Side-chain replacements in a nanobody against a phage gp6-like connector protein

The target was the phage gp6-like head-tail connector protein from Intestinimonas butyriciproducens.

Target sequence: MDADKLARLKAYMHAEDEEDGLLCSLYEAAVTYLSGAGISDTPARASLYELAAFGLTLGYYDEMRRTDQDNPRVEENPALRRIINQLKLGEPGVL

Starting nanobody, numbered sequentially: QVKLQQSGGGLVQPGGSLRLSCAASESISGENLWGWYRQAPGNQRELVATIYSSGSTNYADSVKGRFTISRDNAKNTVYLQMNNLEPGDTAVYYCNLLDLAAAPRLSKYWGQGTQVTVSS

In silico complex, binder last:
Amino acid sequence: MDADKLARLKAYMHAEDEEDGLLCSLYEAAVTYLSGAGISDTPARASLYELAAFGLTLGYYDEMRRTDQDNPRVEENPALRRIINQLKLGEPGVL
Amino acid sequence: QVKLQQSGGGLVQPGGSLRLSCAASESISGENLWGWYRQAPGNQRELVATIYSSGSTNYADSVKGRFTISRDNAKNTVYLQMNNLEPGDTAVYYCNLLDLAAAPRLSKYWGQGTQVTVSS
């Protein structure tokens, strides 16, 4: 993860500087998910792809910091779901 | 259902060491993140250390150089080695596991907590 992207992620999340290593790890998890879902990072979609990756990273970060329940919360962010669905519909290949 | 079982806490003098363990009841393959948290009375629970499935680690500034997080995937266990303990480290310590394999759905598991007391 390059320094410019990390800076944009931290601005997106309002994250503290001491958490750079954690944020990089969570971003790797987000990119791994998108790859496993068949979503490609291409120049034509770079901004939308970044919004999806950053949104996933924030969701992981927020869930990691939740400390007050014994039930896992698996609620999706509706805006993030829409972005991911748009990326999936734009993938080359089958009809 | 994955369950996390903690062990290794106790009472120790300042400057002493403890090793905390947290074992998962089943194997977790794929992307995951182990964490150690602590909560002293009257305070919010705070993150102490994390280890990602790649092996990448992160530490709170207050414990850098004194605490080491590690994992043993064969035993489904995360450890926290705590050296040069100080009275300010007194807290209930919790392990946590985020299973990220089914993102954006994720599963979060907590250990039961273990008391660490550093007393002169």

All structures and changes in binding described here were computed, and none was measured.

The first step combined Gly30Asp and Glu31Asn in the nanobody's CDR1, and predicted affinity was higher. Glu31 had only rested against the target's Thr32, whereas Asn31 also packed against target Ala29 and hydrogen-bonded to its backbone. A short, neutral amide plausibly suited this helix surface better than a longer acid. Position 30 made no lasting contact before or after, although its contribution could not be separated out. The pair was kept, and this design became the baseline.

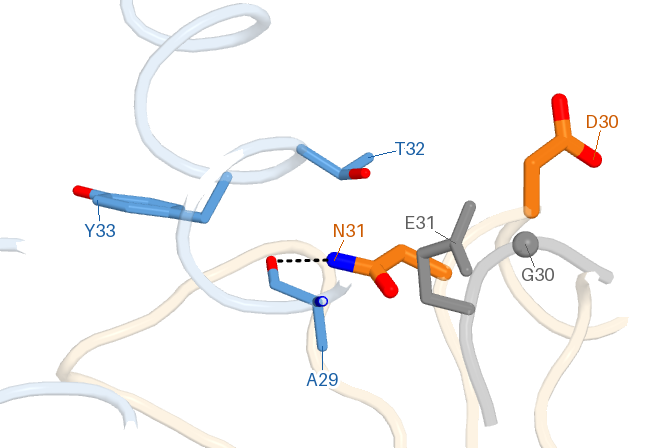
Glu31Asn and Gly30Asp near target Ala29, Thr32 and Tyr33, with old side chains gray, new ones orange and target residues blue. Here and below, any dashes link polar atoms that lie close in one sampled model; the text counts only contacts that most of the models share.

Step 2, Asn31Ile, made the nanobody far less likely to bind, by the model. No reliable binding arrangement emerged, so there were no new contacts to compare. Isoleucine cannot form a side-chain hydrogen bond, and its branch close to the backbone may have fitted poorly in this loop. Asn31 stayed.

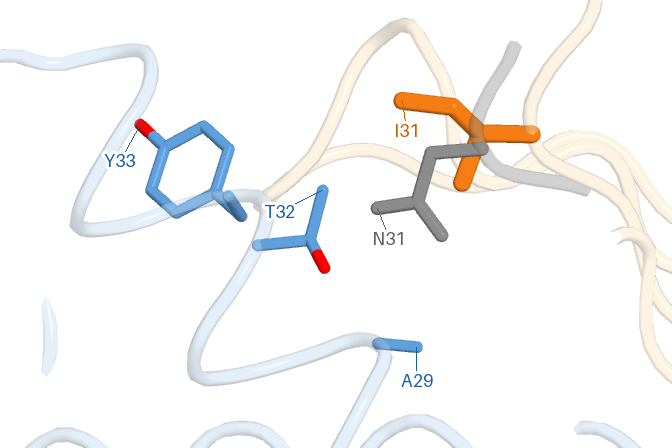
Asn31Ile beside target Ala29, Thr32 and Tyr33.

In step 3, Asn31Ser lowered predicted affinity. Serine only grazed target Ala29 and Thr32 and did not reproduce the hydrogen bond to the backbone. Although polar, it was probably too short to span the gap. A new hydrogen bond from nanobody Ser54 to target Glu28 did not compensate, and the baseline stood.

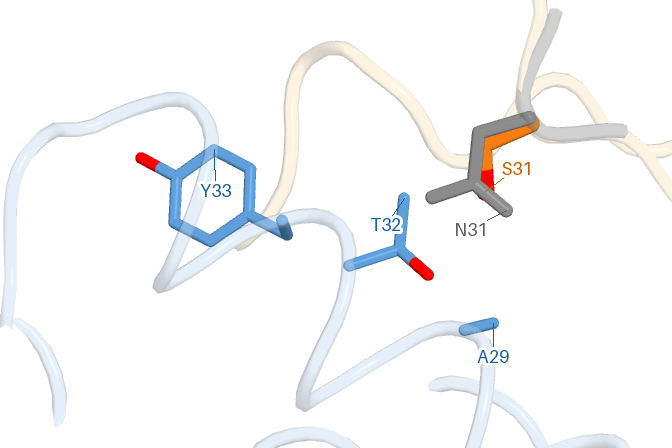
Asn31Ser with target Ala29, Thr32 and Tyr33.

Step 4 tried Tyr52Asn in CDR2, which was expected to reduce affinity. The tyrosine had lain across target Ser25, Glu28 and Ala29 and hydrogen-bonded to the Ala29 backbone. Asparagine bonded instead to Glu28 and the Ser25 backbone, but gave up the ring's packing, and nanobody Asn31 stopped packing against Ala29. Broad coverage of this helix seemed to matter more than added polar links, so Tyr52 was retained.

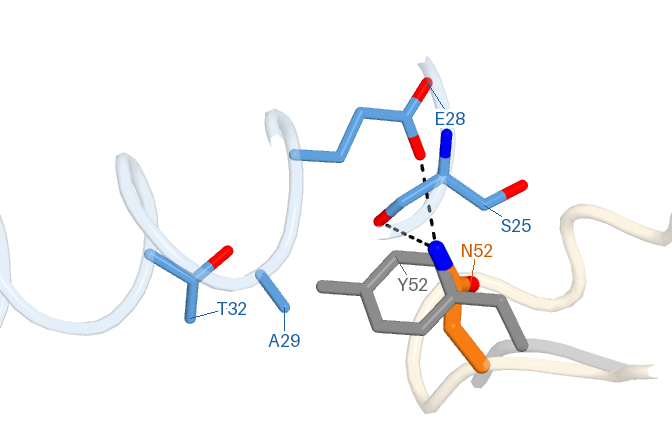
Tyr52Asn facing target Ser25, Glu28, Ala29 and Thr32.

Step 5 paired Thr50Ile in CDR2 with Pro104His in CDR3, and predicted affinity was about unchanged. Isoleucine packed against target Leu22 and Met64, which threonine had only brushed, while histidine traded proline's contacts with target Leu80 and Arg81 for one with Glu76. Elsewhere, nanobody Ser54 and Ser56 bonded to target Glu28, and Asn31 lost its contacts. Gains and losses may have cancelled, and neither replacement was kept.

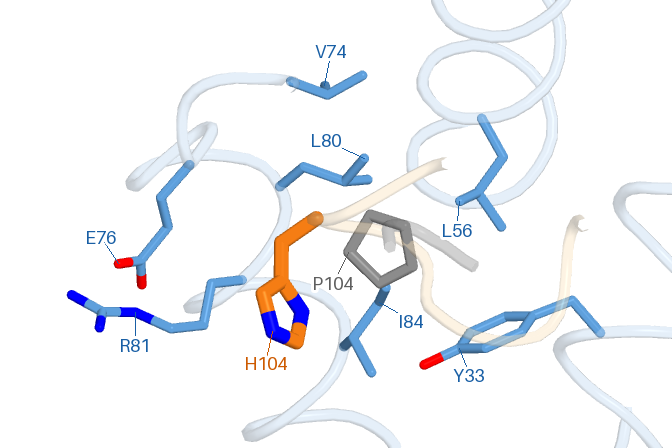
Pro104His among target Tyr33, Glu76, Leu80, Arg81 and their neighbours.

With Asn31Met and Arg105Tyr, step 6 gave a design less likely to bind, by the model. Methionine lay against target Thr32 and Tyr33 but left Ala29, and nanobody Tyr52 also lost its hydrogen bond to that residue's backbone. In CDR3, Tyr105 packed on target Val74, where arginine had merely skimmed Glu75. The looser hold around Ala29 may have outweighed the new packing, and both replacements were dropped.

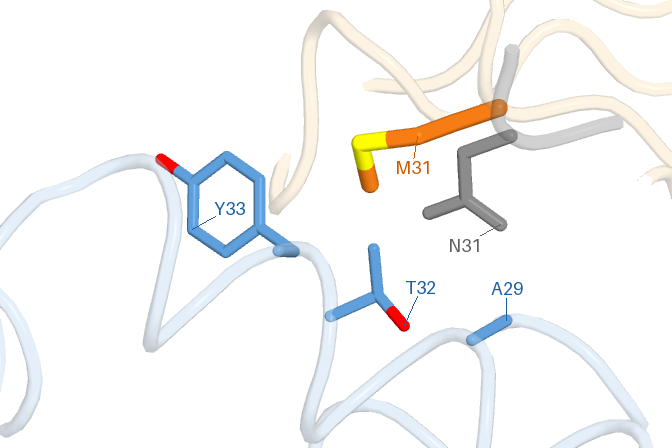
Asn31Met near target Ala29, Thr32 and Tyr33.

Predicted affinity was also lower in step 7, with Leu98Val in CDR3. Leucine had been in marginal contact with target Glu63 and Met64, and the shorter valine kept no steady contact at all. Even a lightly touching side chain may fill useful space or support its own loop. Leu98 remained.

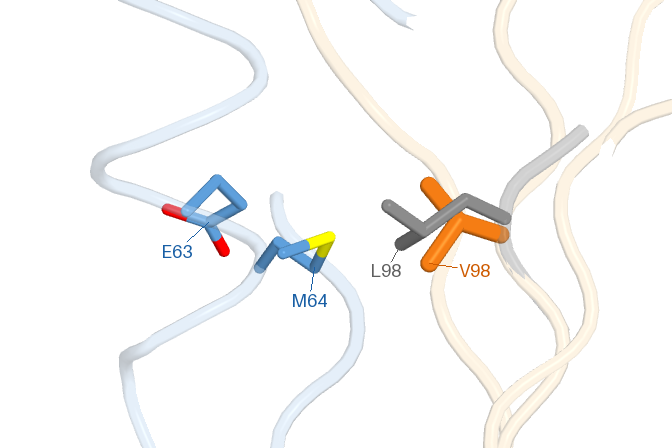
Leu98Val opposite target Glu63 and Met64.

Step 8, Leu100Tyr in CDR3, was expected to reduce affinity. Tyrosine preserved leucine's packing on target Tyr60 and added contact with Ala29, so the contacts alone did not explain the decline. A rigid ring with a polar tip may have been an awkward fit between these target residues. The baseline was unchanged.

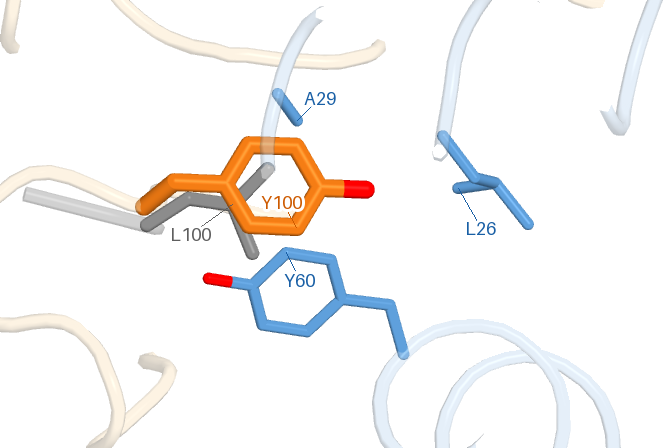
Leu100Tyr beside target Leu26, Ala29 and Tyr60.

In step 9, Ser54Ile in CDR2 and Leu106Tyr in CDR3 together lowered predicted affinity. Position 54 stayed at the fringe of target Glu28. Leu106 had packed against target Tyr60, Glu63 and Val74, whereas tyrosine held only Glu63, to which it also hydrogen-bonded. The grip of nanobody Asn31 and Tyr52 on target Ala29 weakened too. Exchanging nonpolar packing for a hydrogen bond was probably a poor trade, and the pair was discarded.

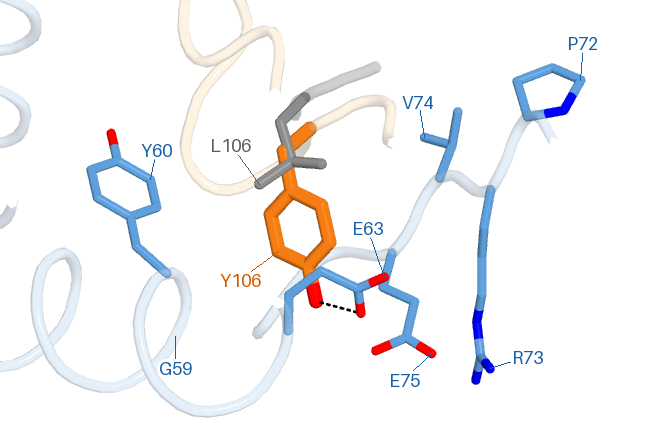
Leu106Tyr with target Tyr60, Glu63, Val74 and nearby residues.

Step 10 combined Leu100Tyr with Leu106Phe, and predicted affinity was much lower. The model could not place the nanobody with confidence. Since Leu100Tyr alone had been less damaging, Phe106 appeared to add to the harm, at least in this combination. Both leucines had packed on target Tyr60, and two rings may have crowded it. The leucines were retained.

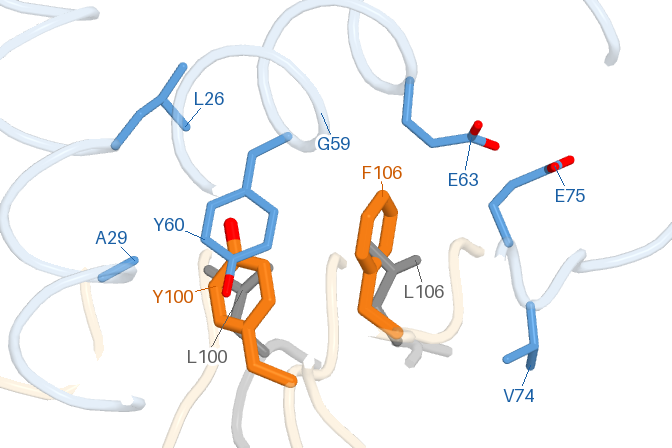
Leu100Tyr and Leu106Phe around target Ala29, Tyr60, Glu63 and Val74.

The replacements of step 11, Asn58Ile in CDR2 and Ala101Ile in CDR3, were expected to reduce affinity. Ile58 packed on target Leu22 as asparagine had, and Ile101 stayed at the edge of target Tyr33. Nanobody Leu106 even gained a backbone hydrogen bond with target Val74. The contacts offered no clear cause, though the added greasy surface found no new partner. Neither change was carried forward.

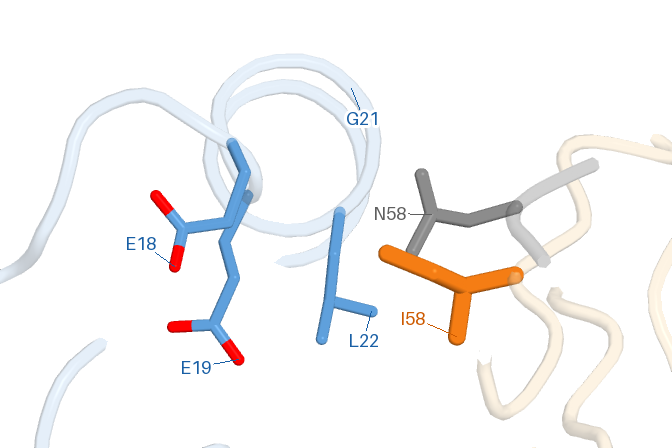
Asn58Ile near target Glu18, Glu19, Gly21 and Leu22.

Step 12 tested Ala101Val alone, and the nanobody was about as likely to bind as before, by the model. Like alanine, valine scarcely reached target Tyr33, suggesting that modest extra bulk here had little to press against. Ala101 stayed in the baseline.

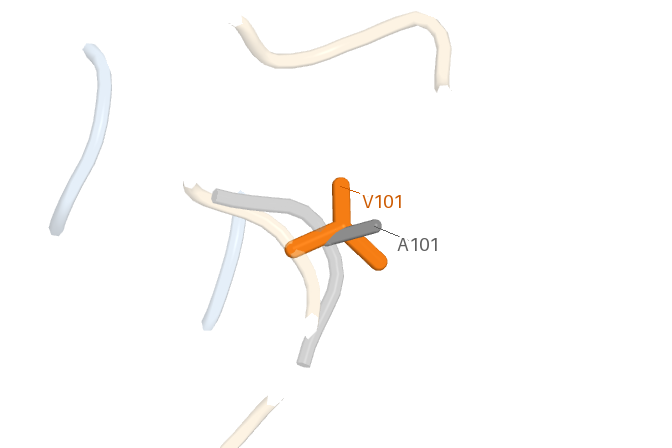
Ala101Val, with no target residue close enough to be drawn.

Asn31Leu and Leu106Val, in step 13, left predicted affinity essentially level. Leu31 lacked asparagine's hydrogen bond but packed against target Ala29, Thr32 and Tyr33. Val106 kept target Tyr60 and Glu63 while losing Val74, and nanobody Pro104 gained contact with target Glu76. The hydrogen bond from position 31 was therefore not indispensable, and the earlier trouble with isoleucine may have reflected shape more than hydrophobicity. The pair was not adopted.

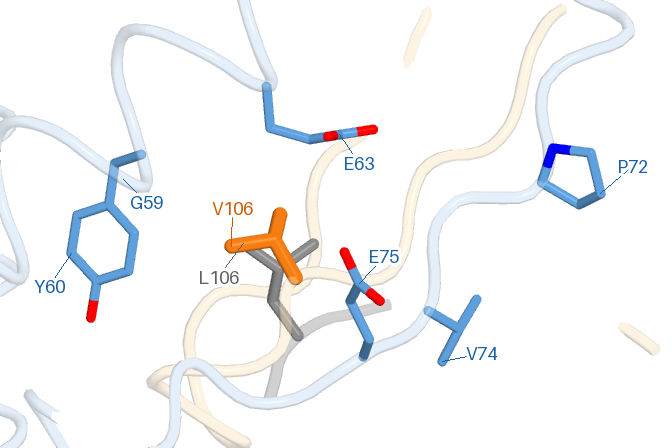
Leu106Val beside target Tyr60, Glu63, Val74 and their neighbours.

Step 14 brought Thr50Val and Leu98Asn, and the design was less likely to bind, by the model. Valine packed on target Met64, firming up a slight contact, but Asn98 lost leucine's light touch on target Glu63 and Met64. This echoed Leu98Val and pointed to position 98 as the likelier cause, without proving it. The baseline stood.

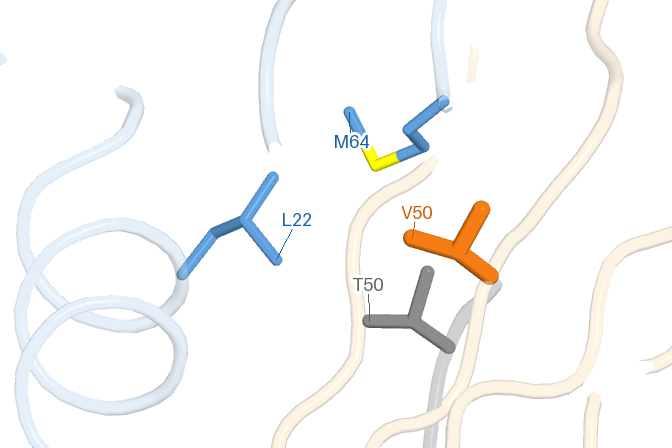
Thr50Val with target Leu22 and Met64.

In step 15, predicted affinity was lower with Asn31Tyr and Thr50Trp. Tryptophan reached target Gly21, Leu22 and Ser25, while Tyr31 touched only Thr32. Neighbouring nanobody residues suffered: Tyr52 lost its packing on target Glu28 and its bond to the Ala29 backbone, and Asn58 came away from target Leu22. The large rings may have displaced well-fitted side chains, and both were rejected.

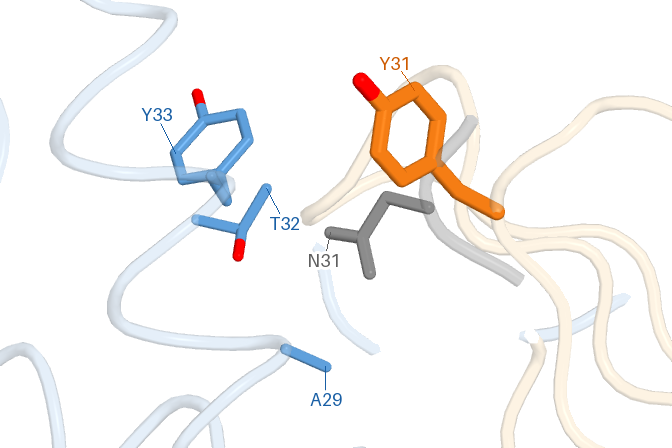
Asn31Tyr near target Ala29, Thr32 and Tyr33.

Step 16 joined Ser56Ile in CDR2 with Leu100Met in CDR3, and was expected to enhance affinity. Serine had only brushed target Ser25, whereas isoleucine packed against Gly21, whose lack of a side chain leaves the helix surface open. Methionine held target Tyr60 and extended to Ala29. Tyrosine had reached the same residues with a worse result, so a slender, flexible chain may have fitted more easily. Credit could not be divided between the replacements, and both entered the baseline.

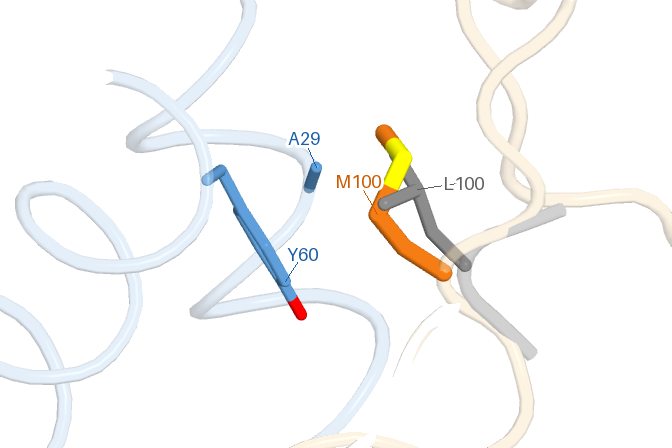
Leu100Met with target Ala29 and Tyr60.

Step 17, Tyr52His with Ile56Gln, made no clear difference to predicted affinity. Histidine packed on target Glu28, Ala29 and Thr32 without tyrosine's hydrogen bond, and glutamine lay against Glu28 instead of Gly21. The nanobody shifted, gaining contacts with target Leu22 and Ser25 while framework residues Tyr37, Arg45 and Leu47 lost contacts with target Met64 and Thr67. This looked like an alternative fit of similar quality, and the baseline was kept.

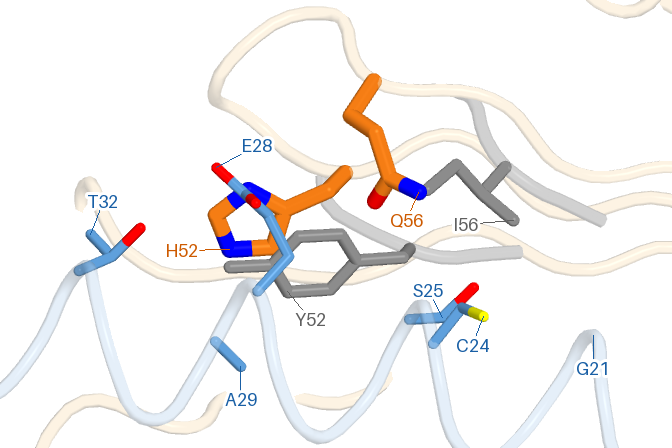
Tyr52His and Ile56Gln along the target stretch from Gly21 to Thr32.

In step 18, Ala103Gly in CDR3 made the nanobody more likely to bind, by the model. Alanine had packed on target Tyr33 and Tyr60, with its backbone hydrogen-bonded to Tyr33. Glycine's backbone bonded to Tyr60 instead, and the adjacent nanobody Pro104 gained packing against target Tyr33, Leu56 and Ile84. Removing a methyl group probably gave the loop the room or freedom to seat its proline in this hydrophobic patch. The replacement was kept.

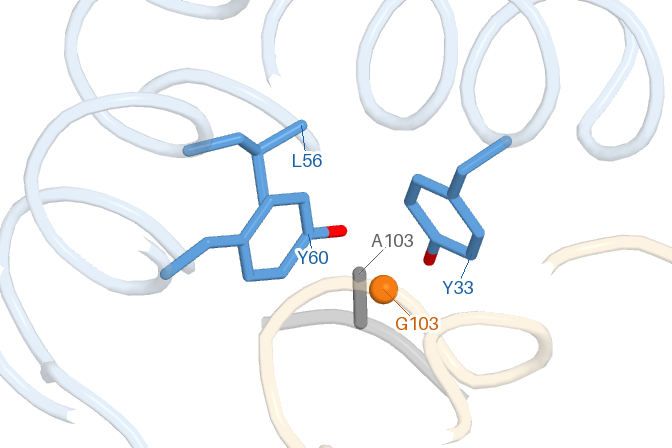
Ala103Gly among target Tyr33, Leu56 and Tyr60.

The resulting design was the best overall, carrying Gly30Asp, Glu31Asn, Ser56Ile, Leu100Met and Ala103Gly. Its predicted affinity was much higher than that of the starting nanobody, and its interface was modelled with confidence.

Final sequence: QVKLQQSGGGLVQPGGSLRLSCAASESISDNNLWGWYRQAPGNQRELVATIYSSGITNYADSVKGRFTISRDNAKNTVYLQMNNLEPGDTAVYYCNLLDMAAGPRLSKYWGQGTQVTVSS

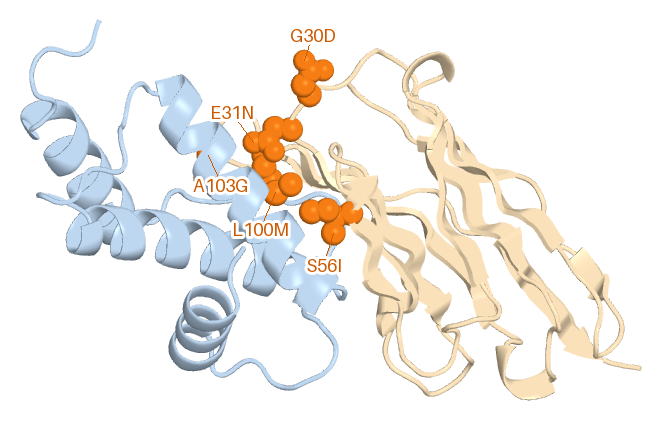
The final complex, with the target pale blue, the nanobody pale orange and side chains that differ from the start as orange spheres.

Along the target helix from Gly21 to Tyr33, the predictions favored close packing combined with hydrogen bonds to the backbone. On the nanobody, that meant asparagine at 31 and a ring at 52, both meeting target Ala29, with Ile56 and Asn58 against target Gly21 and Leu22. Leucine at 31 and histidine at 52 were tolerated alongside other changes.

Around target Tyr60, the predictions favored nonaromatic, hydrophobic side chains at nanobody positions 100 and 106, and glycine at 103 so that Pro104 could meet target Tyr33, Leu56 and Ile84. Leucine was preferred at 98, next to target Met64. Nanobody Leu33, Tyr37, Arg45, Leu47 and Trp110 covered target Met64 and Thr67, and Lys108 formed a salt bridge with target Glu63, though none of these was varied.

The predictions argued against isoleucine or serine at nanobody position 31, asparagine at 52, shorter side chains at 98, and aromatic rings at 100 or 106. Extra bulk at 101 brought no benefit, and new contacts tended not to help when they cost well-fitted packing nearby.